Side-chain swaps in a nanobody designed against a Massilia DUF6916 protein

The target was a DUF6916 domain-containing protein from unclassified Massilia, possibly a single domain of it.

Target sequence: MSILISAFTLAGFSAHLGSAFTLNGSDGLALTLAEAESLPGQAPGASSFSLIFRGPAHALLEQATHTLAHPAMGLLSLFLVPVGREADGVHYQAIFN

Starting nanobody, numbered sequentially along the chain: QVQLQESGGGLVQAGGSLRLSCAASGRALSNYDVGWFRQAPGKEREFVATIIKSDGSTYYTDSVKGRFTISRDNAKNTVYLQMNSLKPDDTAVYYCAAIDGPYAFLDNPDSYDYWGQGTQVTVSS

In silico complex, binder last:
């Protein structure tokens, strides 16, 4: 029996709030999953949600698709948009429709 | 839209090497994240390795790290899997797969849209 995550879901990410997602690169840059919230869908029964990741203040990731590793969720390809830069961290949003 | 064909499988003794090829037609493989998966009899298809379209980064399942190398030759529109120090547990049908979407679980076969037909690798003791 295989337990594979086959779709990006709000429940799946919510189970990992506060945990670190690591980018490949120098020093193993980590993003913390800070928020996972539902959004109004465009179609009946559709589920839209957003994630907020927080990364270190000293590094600003480009708006792009990034590969993240997580011990429970595996290898993820996510489009991240920087949405705020503050003294204690940079916030990135991924939106799922 | 992209069509994939694996080759290079065969019978090899434990400790030996093989190089698998995944040749593409229809579209350039540089537009895709490309993965290798394998399926042994009675088991689920499992992740082996992936190469990322955006920066060429590579990722491997733990059991093959240090022994297998994925690479891409854009001029030949081909992705390779160099398999060294082969073990009987590496016996499986090997599949290459591709995806161009921005959101994917790169180690999950269900994320991949395009698949080859597979090539058998058999490692004897």
């Amino acid at each position: 029996m295989s337990i594979l995550i086959s779709a990006f879901t709000l429940a799946g990410f919510s189970a990992h709030l506060g945990s670190a997602f690591t980018l490949n690169g120098s020093d193993g840059l980590a993003l913390t999953l800070a928020e996972a919230e539902s959004l109004p869908g465009q179609a009946p029964g559709a589920s839209s949600f957003s994630l907020i990741f927080r990364g270190p203040a000293h590094a600003l990731l480009e708006q792009a698709t990034h590969t993240l590793a997580h011990p429970a969720m595996g290898l993820l390809s996510l489009f991240l948009v920087p949405v705020g830069r503050e003294a204690d961290g940079v916030h990135y949003q991924a939106i799922f429709n | 839209q992209v069509q994939l064909q694996e080759s290079g499988g065969g019978l090899v003794q434990a400790g030996g090497s093989l190089r698998l090829s995944c040749a593409a037609s229809g579209r350039a493989l540089s537009n895709y994240d490309v993965g290798w998966f394998r399926q042994a009899p009675g088991k689920e298809r499992e992740f082996v390795a992936t190469i990322i379209k955006s920066d060429g980064s590579t990722y491997y399942t733990d059991s093959v790290k240090g022994r297998f190398t994925i690479s891409r030759d854009n001029a030949k529109n081909t992705v390779y899997l160099q398999m060294n120090s082969l073990k009987p547990d590496d016996t499986a049908v090997y599949y290459c797969a591709a995806i161009d979407g921005p959101y994917a679980f790169l180690d999950n076969p269900d994320s991949y849209d395009y698949w080859g037909q597979g090539t058998q690798v058999t490692v004897s003791s």

None of these binders was made or assayed, and all structures and binding effects are computed predictions.

Mutant 1. Y103F with F105D was flagged for a large predicted loss of affinity against the starting design, the first reference. No reliable pose emerged. In CDR3, Tyr103 had lain against target Phe8, Leu78, Phe79 and Phe96 and hydrogen-bonded to the backbone of Phe79 and Ile95, which phenylalanine's side chain cannot do. Aspartate also brought a charge where binder Phe105 had met target Ile5, Ser6, Phe8, Met73 and Leu76, a mostly nonpolar patch. Either change could have been costly.

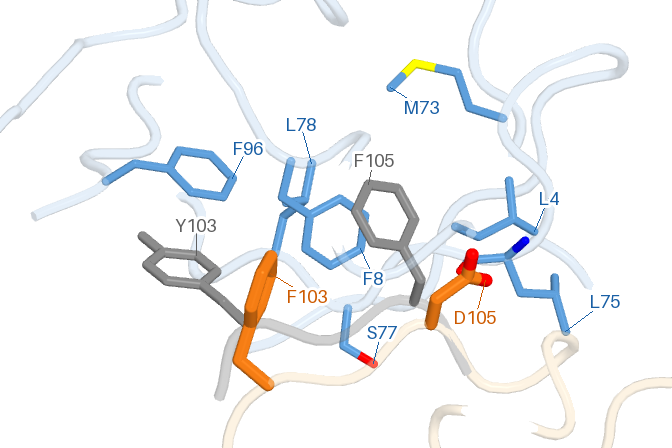
Y103F and F105D, with old side chains gray, new ones orange and target residues, including Phe8, Met73 and Phe96, blue. Throughout, dashed lines are the polar contacts of just the one model drawn; the discussion ignores those that don't recur across predictions.

Mutant 2. After Y59S and L106Y, predicted binding deteriorated sharply, and the binder could not be placed with confidence. Tyr59, in CDR2, had covered target Asn24, Thr67 and Leu75, probably too wide a span for serine. Leu106, in CDR3, had paired its backbone with target Leu75 and rested against Leu75 and Ser77, where a tyrosine ring may have been too bulky.

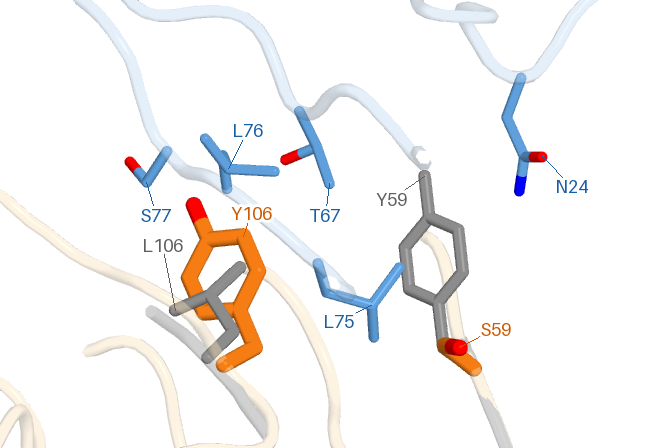
L106Y and Y59S laid onto the earlier design's pose, near target Asn24, Thr67, Leu75 and Ser77.

Mutant 3. Introducing A104F and F105Q was predicted to lower binding. The pose was uncertain. Binder Ala104 had been hydrogen-bonded, backbone to backbone, with Ser77 in a target strand, and a large ring might have disturbed that pairing. Glutamine meanwhile replaced the aromatic surface that binder Phe105 had presented to target Phe8 and Leu76. The two effects could not be separated.

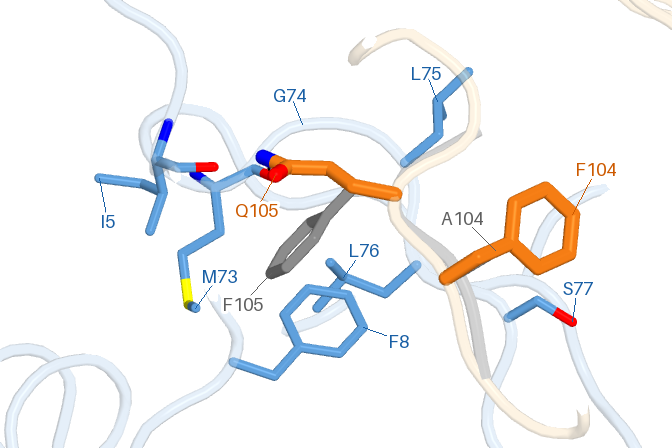
F105Q and A104F beside target Phe8, Met73, Leu76 and Ser77.

Mutant 4. The CDR2 pair I52Q and Y59M was computed to be strongly unfavorable and gave no dependable pose. Binder Ile52 had only grazed target Thr67, so the loss of Tyr59 seemed the likelier cause. Methionine is hydrophobic but lacks the flat ring that had lain across target Asn24, Thr67 and Leu75.

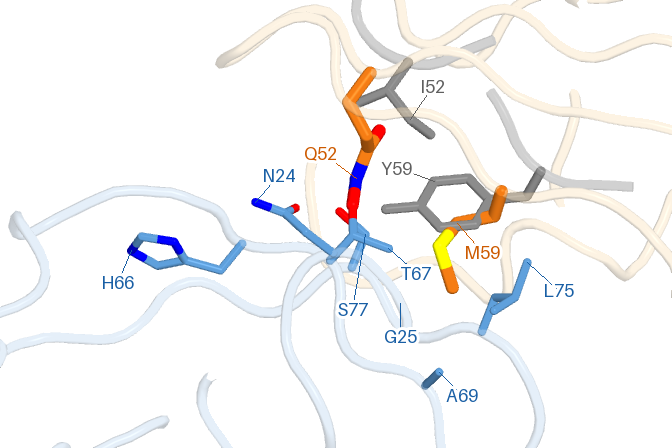
Y59M and I52Q near target Asn24, Thr67 and Leu75.

Mutant 5. Y103N with F105Q was flagged for a large predicted gain in affinity and became the reference. Binder Asn103 gave up tyrosine's packing against target Phe79 but still met Phe8, Leu78 and Phe96 and bonded to the backbone of Phe79 and Ile95. Binder Gln105 kept target Phe8 and Leu76, lost the packing with Ile5, Ser6 and Met73, and gained a hydrogen bond to the Met73 backbone. The backbone bond from binder Pro102 to target Ser77 disappeared. Amides that satisfy exposed backbone groups apparently suited this surface, though neither swap was tested alone. Since mutant 3 also carried F105Q, its effect seemed to depend on the neighboring residues.

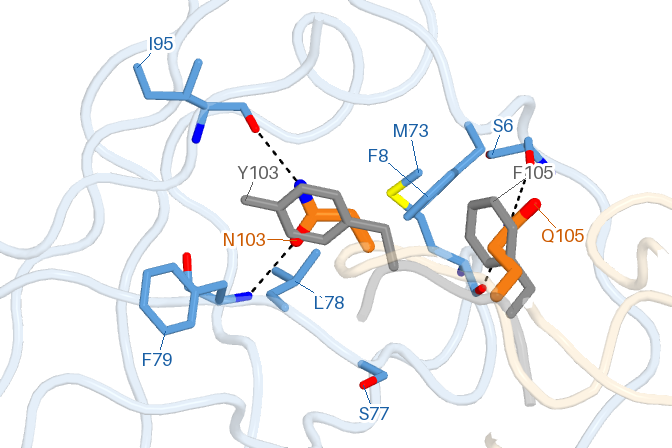
Y103N and F105Q with target Phe8, Met73, Leu78, Phe79 and Ile95.

Mutant 6. With Y59A and N103Y, modelled binding fell far below the reference, leaving no trustworthy pose. Alanine removed the ring of binder Tyr59 along with the hydrogen bond it now made to target Asn24. The other swap restored the original tyrosine in place of the compact amide beside target Phe8, Leu78 and Phe96. Both may have contributed.

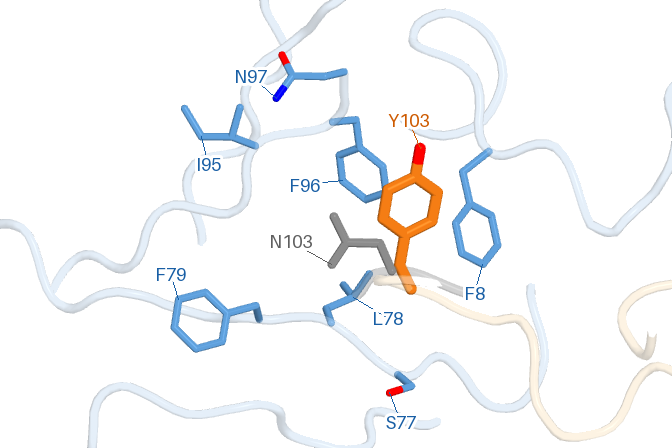
N103Y among target Phe8, Leu78, Phe79, Ile95 and Phe96.

Mutant 7. Introducing D33N and P102V was expected to leave binding about the same, and the reference was retained. In CDR1, Asn33 brushed target Ser77 as lightly as aspartate had, suggesting that the charge mattered little. Binder Pro102 had only skimmed target Thr65, Ser77 and Phe79, whereas valine settled against Phe79. That added nonpolar contact brought no evident net benefit.

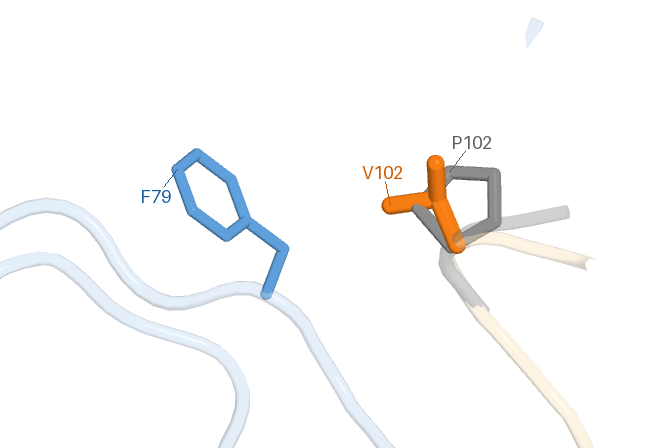
P102V next to target Phe79.

Mutant 8. Q105M combined with L106M was highly unfavorable in the prediction, and no pose was well defined. Methionine at binder position 105 is similar in length to glutamine but could not replace the amide's bond to the target Met73 backbone. At 106 it exchanged the branched leucine lying on target Leu75 and Ser77 for a more flexible chain. The missing amide was a plausible cause.

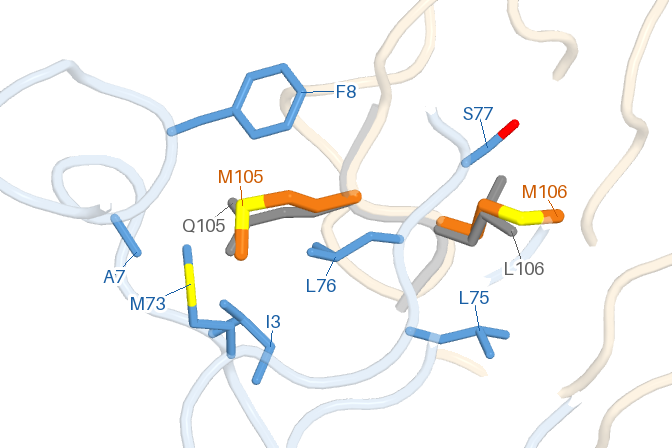
Q105M and L106M near target Phe8, Met73, Leu75, Leu76 and Ser77.

Mutant 9. Y59G with Q105A was flagged for a steep drop in predicted affinity, with no convincing placement of the binder. Glycine left no side chain to cover target Asn24, Thr67 and Leu75. Alanine could not bond to the target Met73 backbone and offered little to Phe8 and Leu76. The mutant had probably lost support from both CDR2 and CDR3.

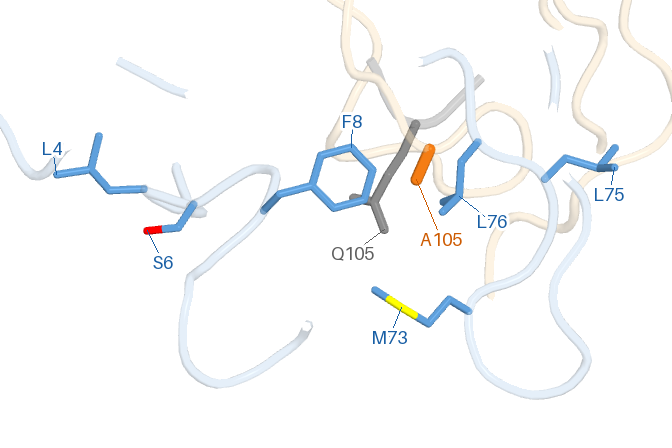
Q105A facing target Phe8, Met73 and Leu76.

Mutant 10. After A104T and L106N, predicted binding improved, and this mutant became the reference. Binder Thr104 kept the backbone pairing with target Ser77 and added no contact. Binder Asn106 preserved both the backbone pairing and the packing with target Leu75, and replaced leucine's packing against Ser77 with hydrogen bonds to that serine's side chain and backbone. This polar match was the most visible explanation, although threonine's preference for extended backbones might also have helped.

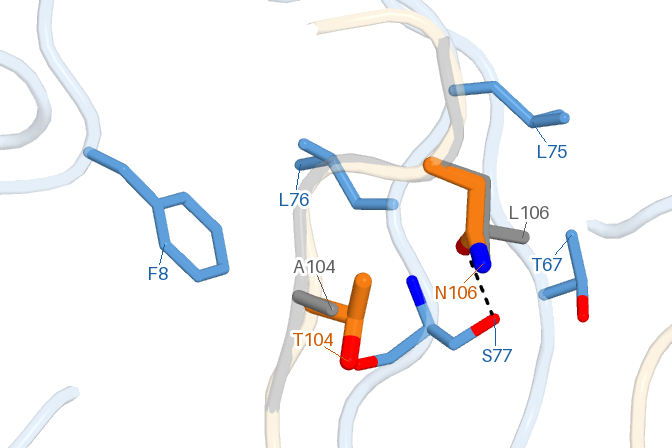
L106N and A104T along target Leu75, Leu76 and Ser77.

Mutant 11. Introducing Q105A and N106K was predicted to weaken binding greatly, and the pose became unreliable. In the reference, binder Gln105 bonded to the backbone of target Ser6 as well as Met73, which alanine's methyl group could not do. Lysine is long and its charged tip only donates hydrogen bonds, so it was unlikely to reproduce the fit of binder Asn106 to target Ser77.

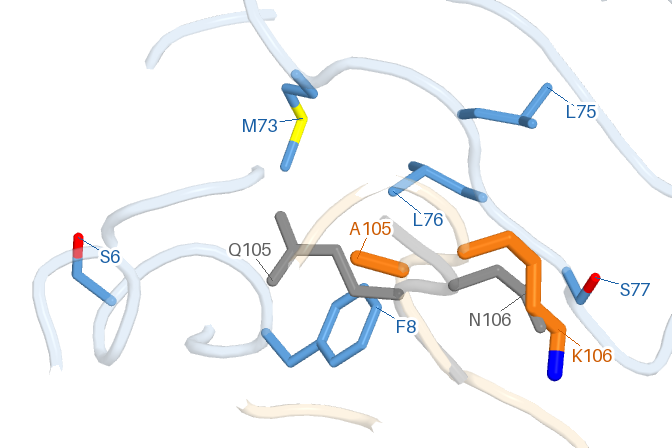
Q105A and N106K near target Ser6, Met73, Leu75 and Ser77.

Mutant 12. Y59L together with P102L was computed to be very unfavorable. Binder Leu59 reached only target Leu75, losing Thr67 and all contact with Asn24. Binder Leu102 merely grazed target Thr65, without proline's light touch on Ser77 and Phe79. Elsewhere, binder Asn103 lost target Phe8, and binder Asn106 lost its packing with target Leu75 and its bond to the Ser77 backbone. These wider changes suggested that Tyr59 had helped hold CDR3 in position.

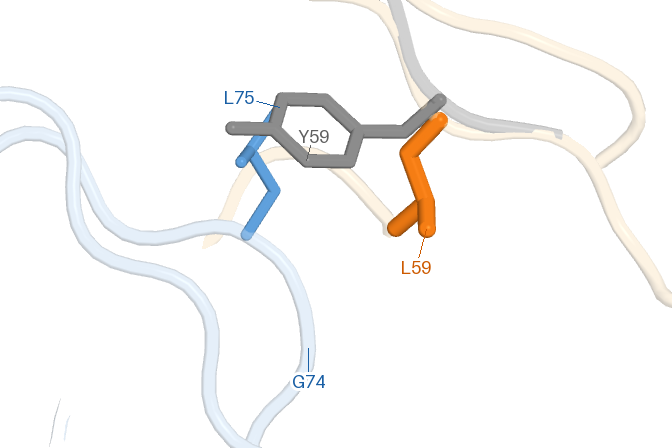
Y59L near target Gly74 and Leu75, with the old binder laid onto the new pose.

Mutant 13. P102R with N103S was flagged for a major predicted loss of affinity and yielded no credible pose. Arginine put a long, charged chain where binder Pro102 had sat loosely by target Thr65, Ser77 and Phe79. Serine is polar but may have been too short to bridge the target backbone at Phe79 and Ile95 as Asn103 had.

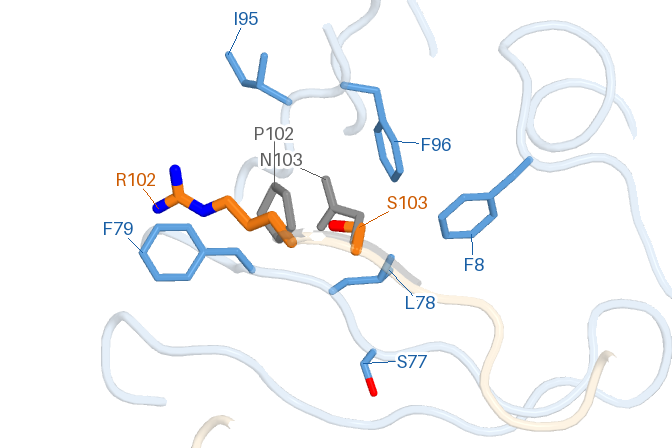
N103S and P102R near target Phe8, Phe79, Ile95 and Phe96.

Mutant 14. After G101N and P102L, computed binding improved, making this the reference. Binder Asn101, like the glycine before it, had no persistent contact with the target, so any effect was probably on the shape of CDR3. Binder Leu102 lay against target Phe79, a suitable nonpolar partner. Valine had done so in mutant 7 without a gain, so that contact did not fully explain the result. The presence of P102L here made Y59L the likelier problem in mutant 12.

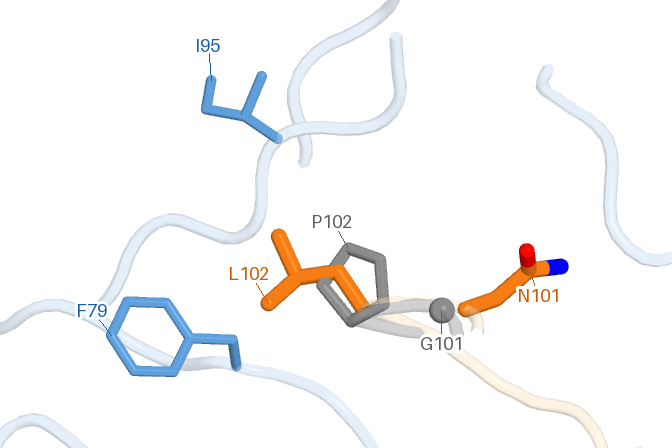
P102L and G101N near target Phe79 and Ile95.

Mutant 15. Introducing N103Y and T104F was expected to lower binding substantially. Binder Tyr103 kept asparagine's contacts and added packing with target Phe79 and Ala94, while binder Phe104 kept its backbone pairing and leaned on target Ser77. Binder Phe47, Ile52 and Leu102 also gained contacts with target Leu75, Thr67 and Thr65, respectively. However, binder Gln105 lost its bonds to the target Ser6 and Met73 backbone, and binder Ser54 left target Thr65. The rings apparently shifted the fit, and the extra packing did not compensate.

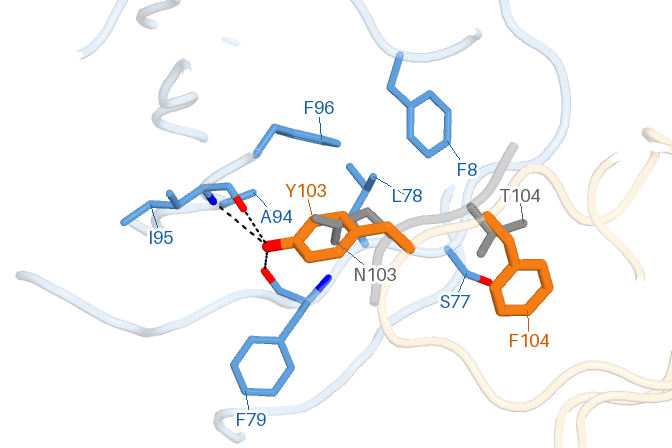
N103Y and T104F against target Phe8, Ser77, Phe79, Ala94 and Phe96.

Mutant 16. The pair Q105M and N106Y was markedly unfavorable in the model, which settled on no clear pose. The swaps removed the binder amides that had bonded to target Ser6 and Met73 from position 105 and to target Ser77 from position 106. Nonpolar or aromatic bulk seemed a poor substitute for those bonds.

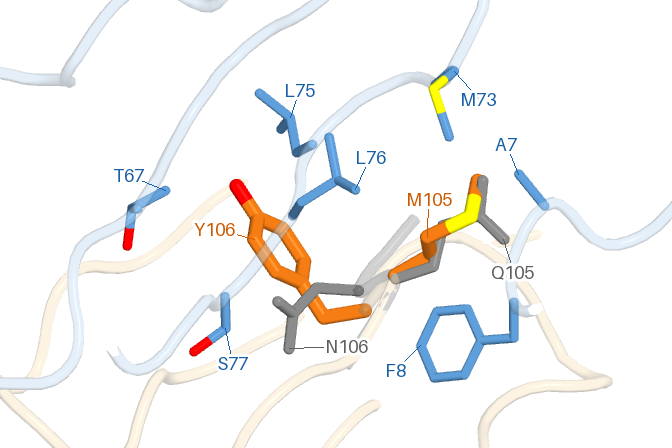
Q105M and N106Y beside target Phe8, Met73, Leu75 and Ser77.

Mutant 17. L102Y with N106K was flagged for a large fall in predicted affinity. Binder Tyr102 rested on target Phe79 as leucine had. Binder Lys106 kept the backbone pairing and packing with target Leu75 but only lay against Ser77, without asparagine's hydrogen bonds. Binder Asn103 gained a backbone bond to target Ser77 yet lost Phe8, while binder Gln105 and Ser54 lost target Leu76 and Thr65, respectively. The local changes pointed to lysine, though tyrosine could have contributed to the wider shifts.

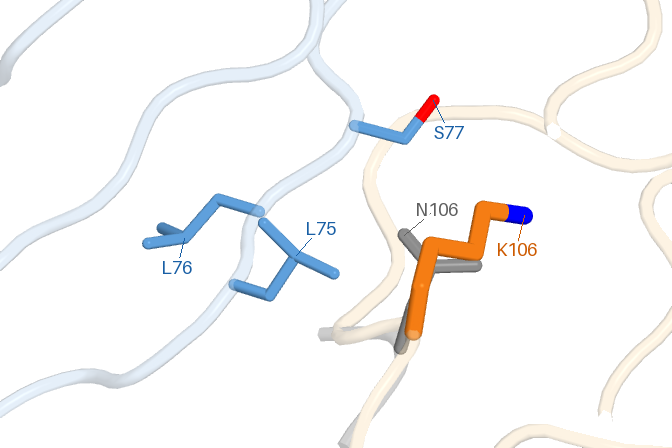
N106K over target Leu75, Leu76 and Ser77.

Mutant 18. After D33T and Q105M, predicted binding deteriorated severely, and the pose was unresolved. Binder Asp33 had been only marginally in contact with target Ser77, and its replacement had been tolerated in mutant 7. Methionine at 105, unable to reproduce the amide's bonds to target Ser6 and Met73, was the likelier cause, consistent with mutants 8 and 16.

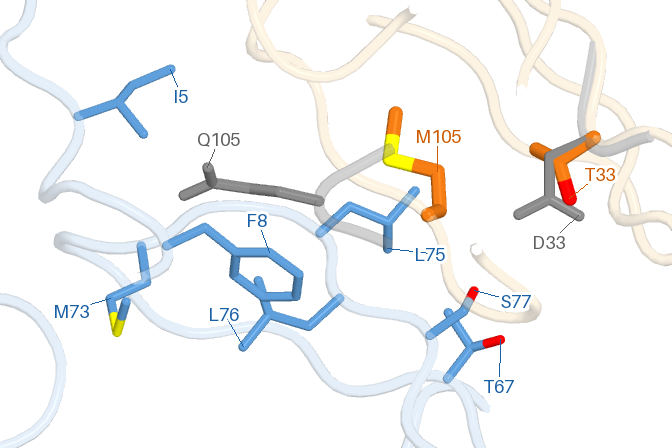
Q105M and D33T laid onto the earlier design's pose, near target Phe8, Met73, Leu76 and Ser77.

The best design overall was mutant 14, which carried G101N, P102L, Y103N, A104T, F105Q and L106N. It had a confidently modelled interface and was predicted to bind far better than the start.

Final sequence: QVQLQESGGGLVQAGGSLRLSCAASGRALSNYDVGWFRQAPGKEREFVATIIKSDGSTYYTDSVKGRFTISRDNAKNTVYLQMNSLKPDDTAVYYCAAIDNLNTQNDNPDSYDYWGQGTQVTVSS

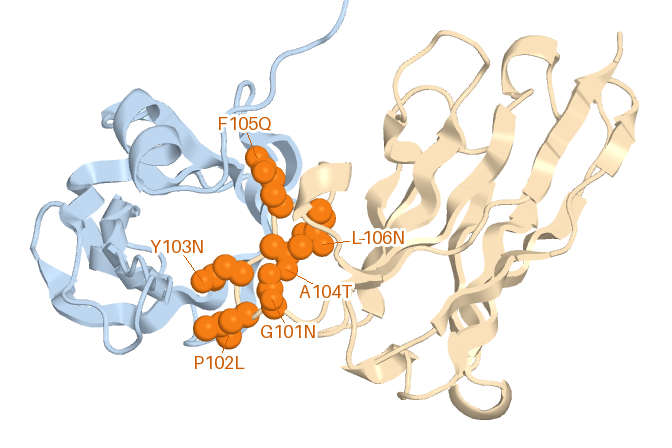
The whole final complex, with the target pale blue, the binder pale orange and side chains that differ from the start as orange spheres.

The predictions favored a CDR3 that paired its backbone with the target strand at Leu75 and Ser77 and used amide side chains to bond to nearby polar groups. On the binder, this meant asparagine at 103 for the target backbone at Phe79 and Ile95, glutamine at 105 for that at Ser6 and Met73, and asparagine at 106 for target Ser77. A small residue such as threonine suited binder position 104, and leucine at 102 covered target Phe79. Binder Tyr59 spanned target Asn24, Thr67 and Leu75, and every mutant replacing it was predicted to be far worse. Binder Ser54 and Asp107, never varied, met target Thr65 and Gly74–Leu75, respectively.

The predictions argued against phenylalanine at 104, methionine, alanine or aspartate at 105, lysine or tyrosine at 106, and a return to tyrosine at 103. Because all swaps came in pairs, these single-position preferences remained inferences. Overall, the models favored keeping Tyr59 and the CDR3 hydrogen bonds over adding hydrophobic bulk, even on this largely nonpolar surface.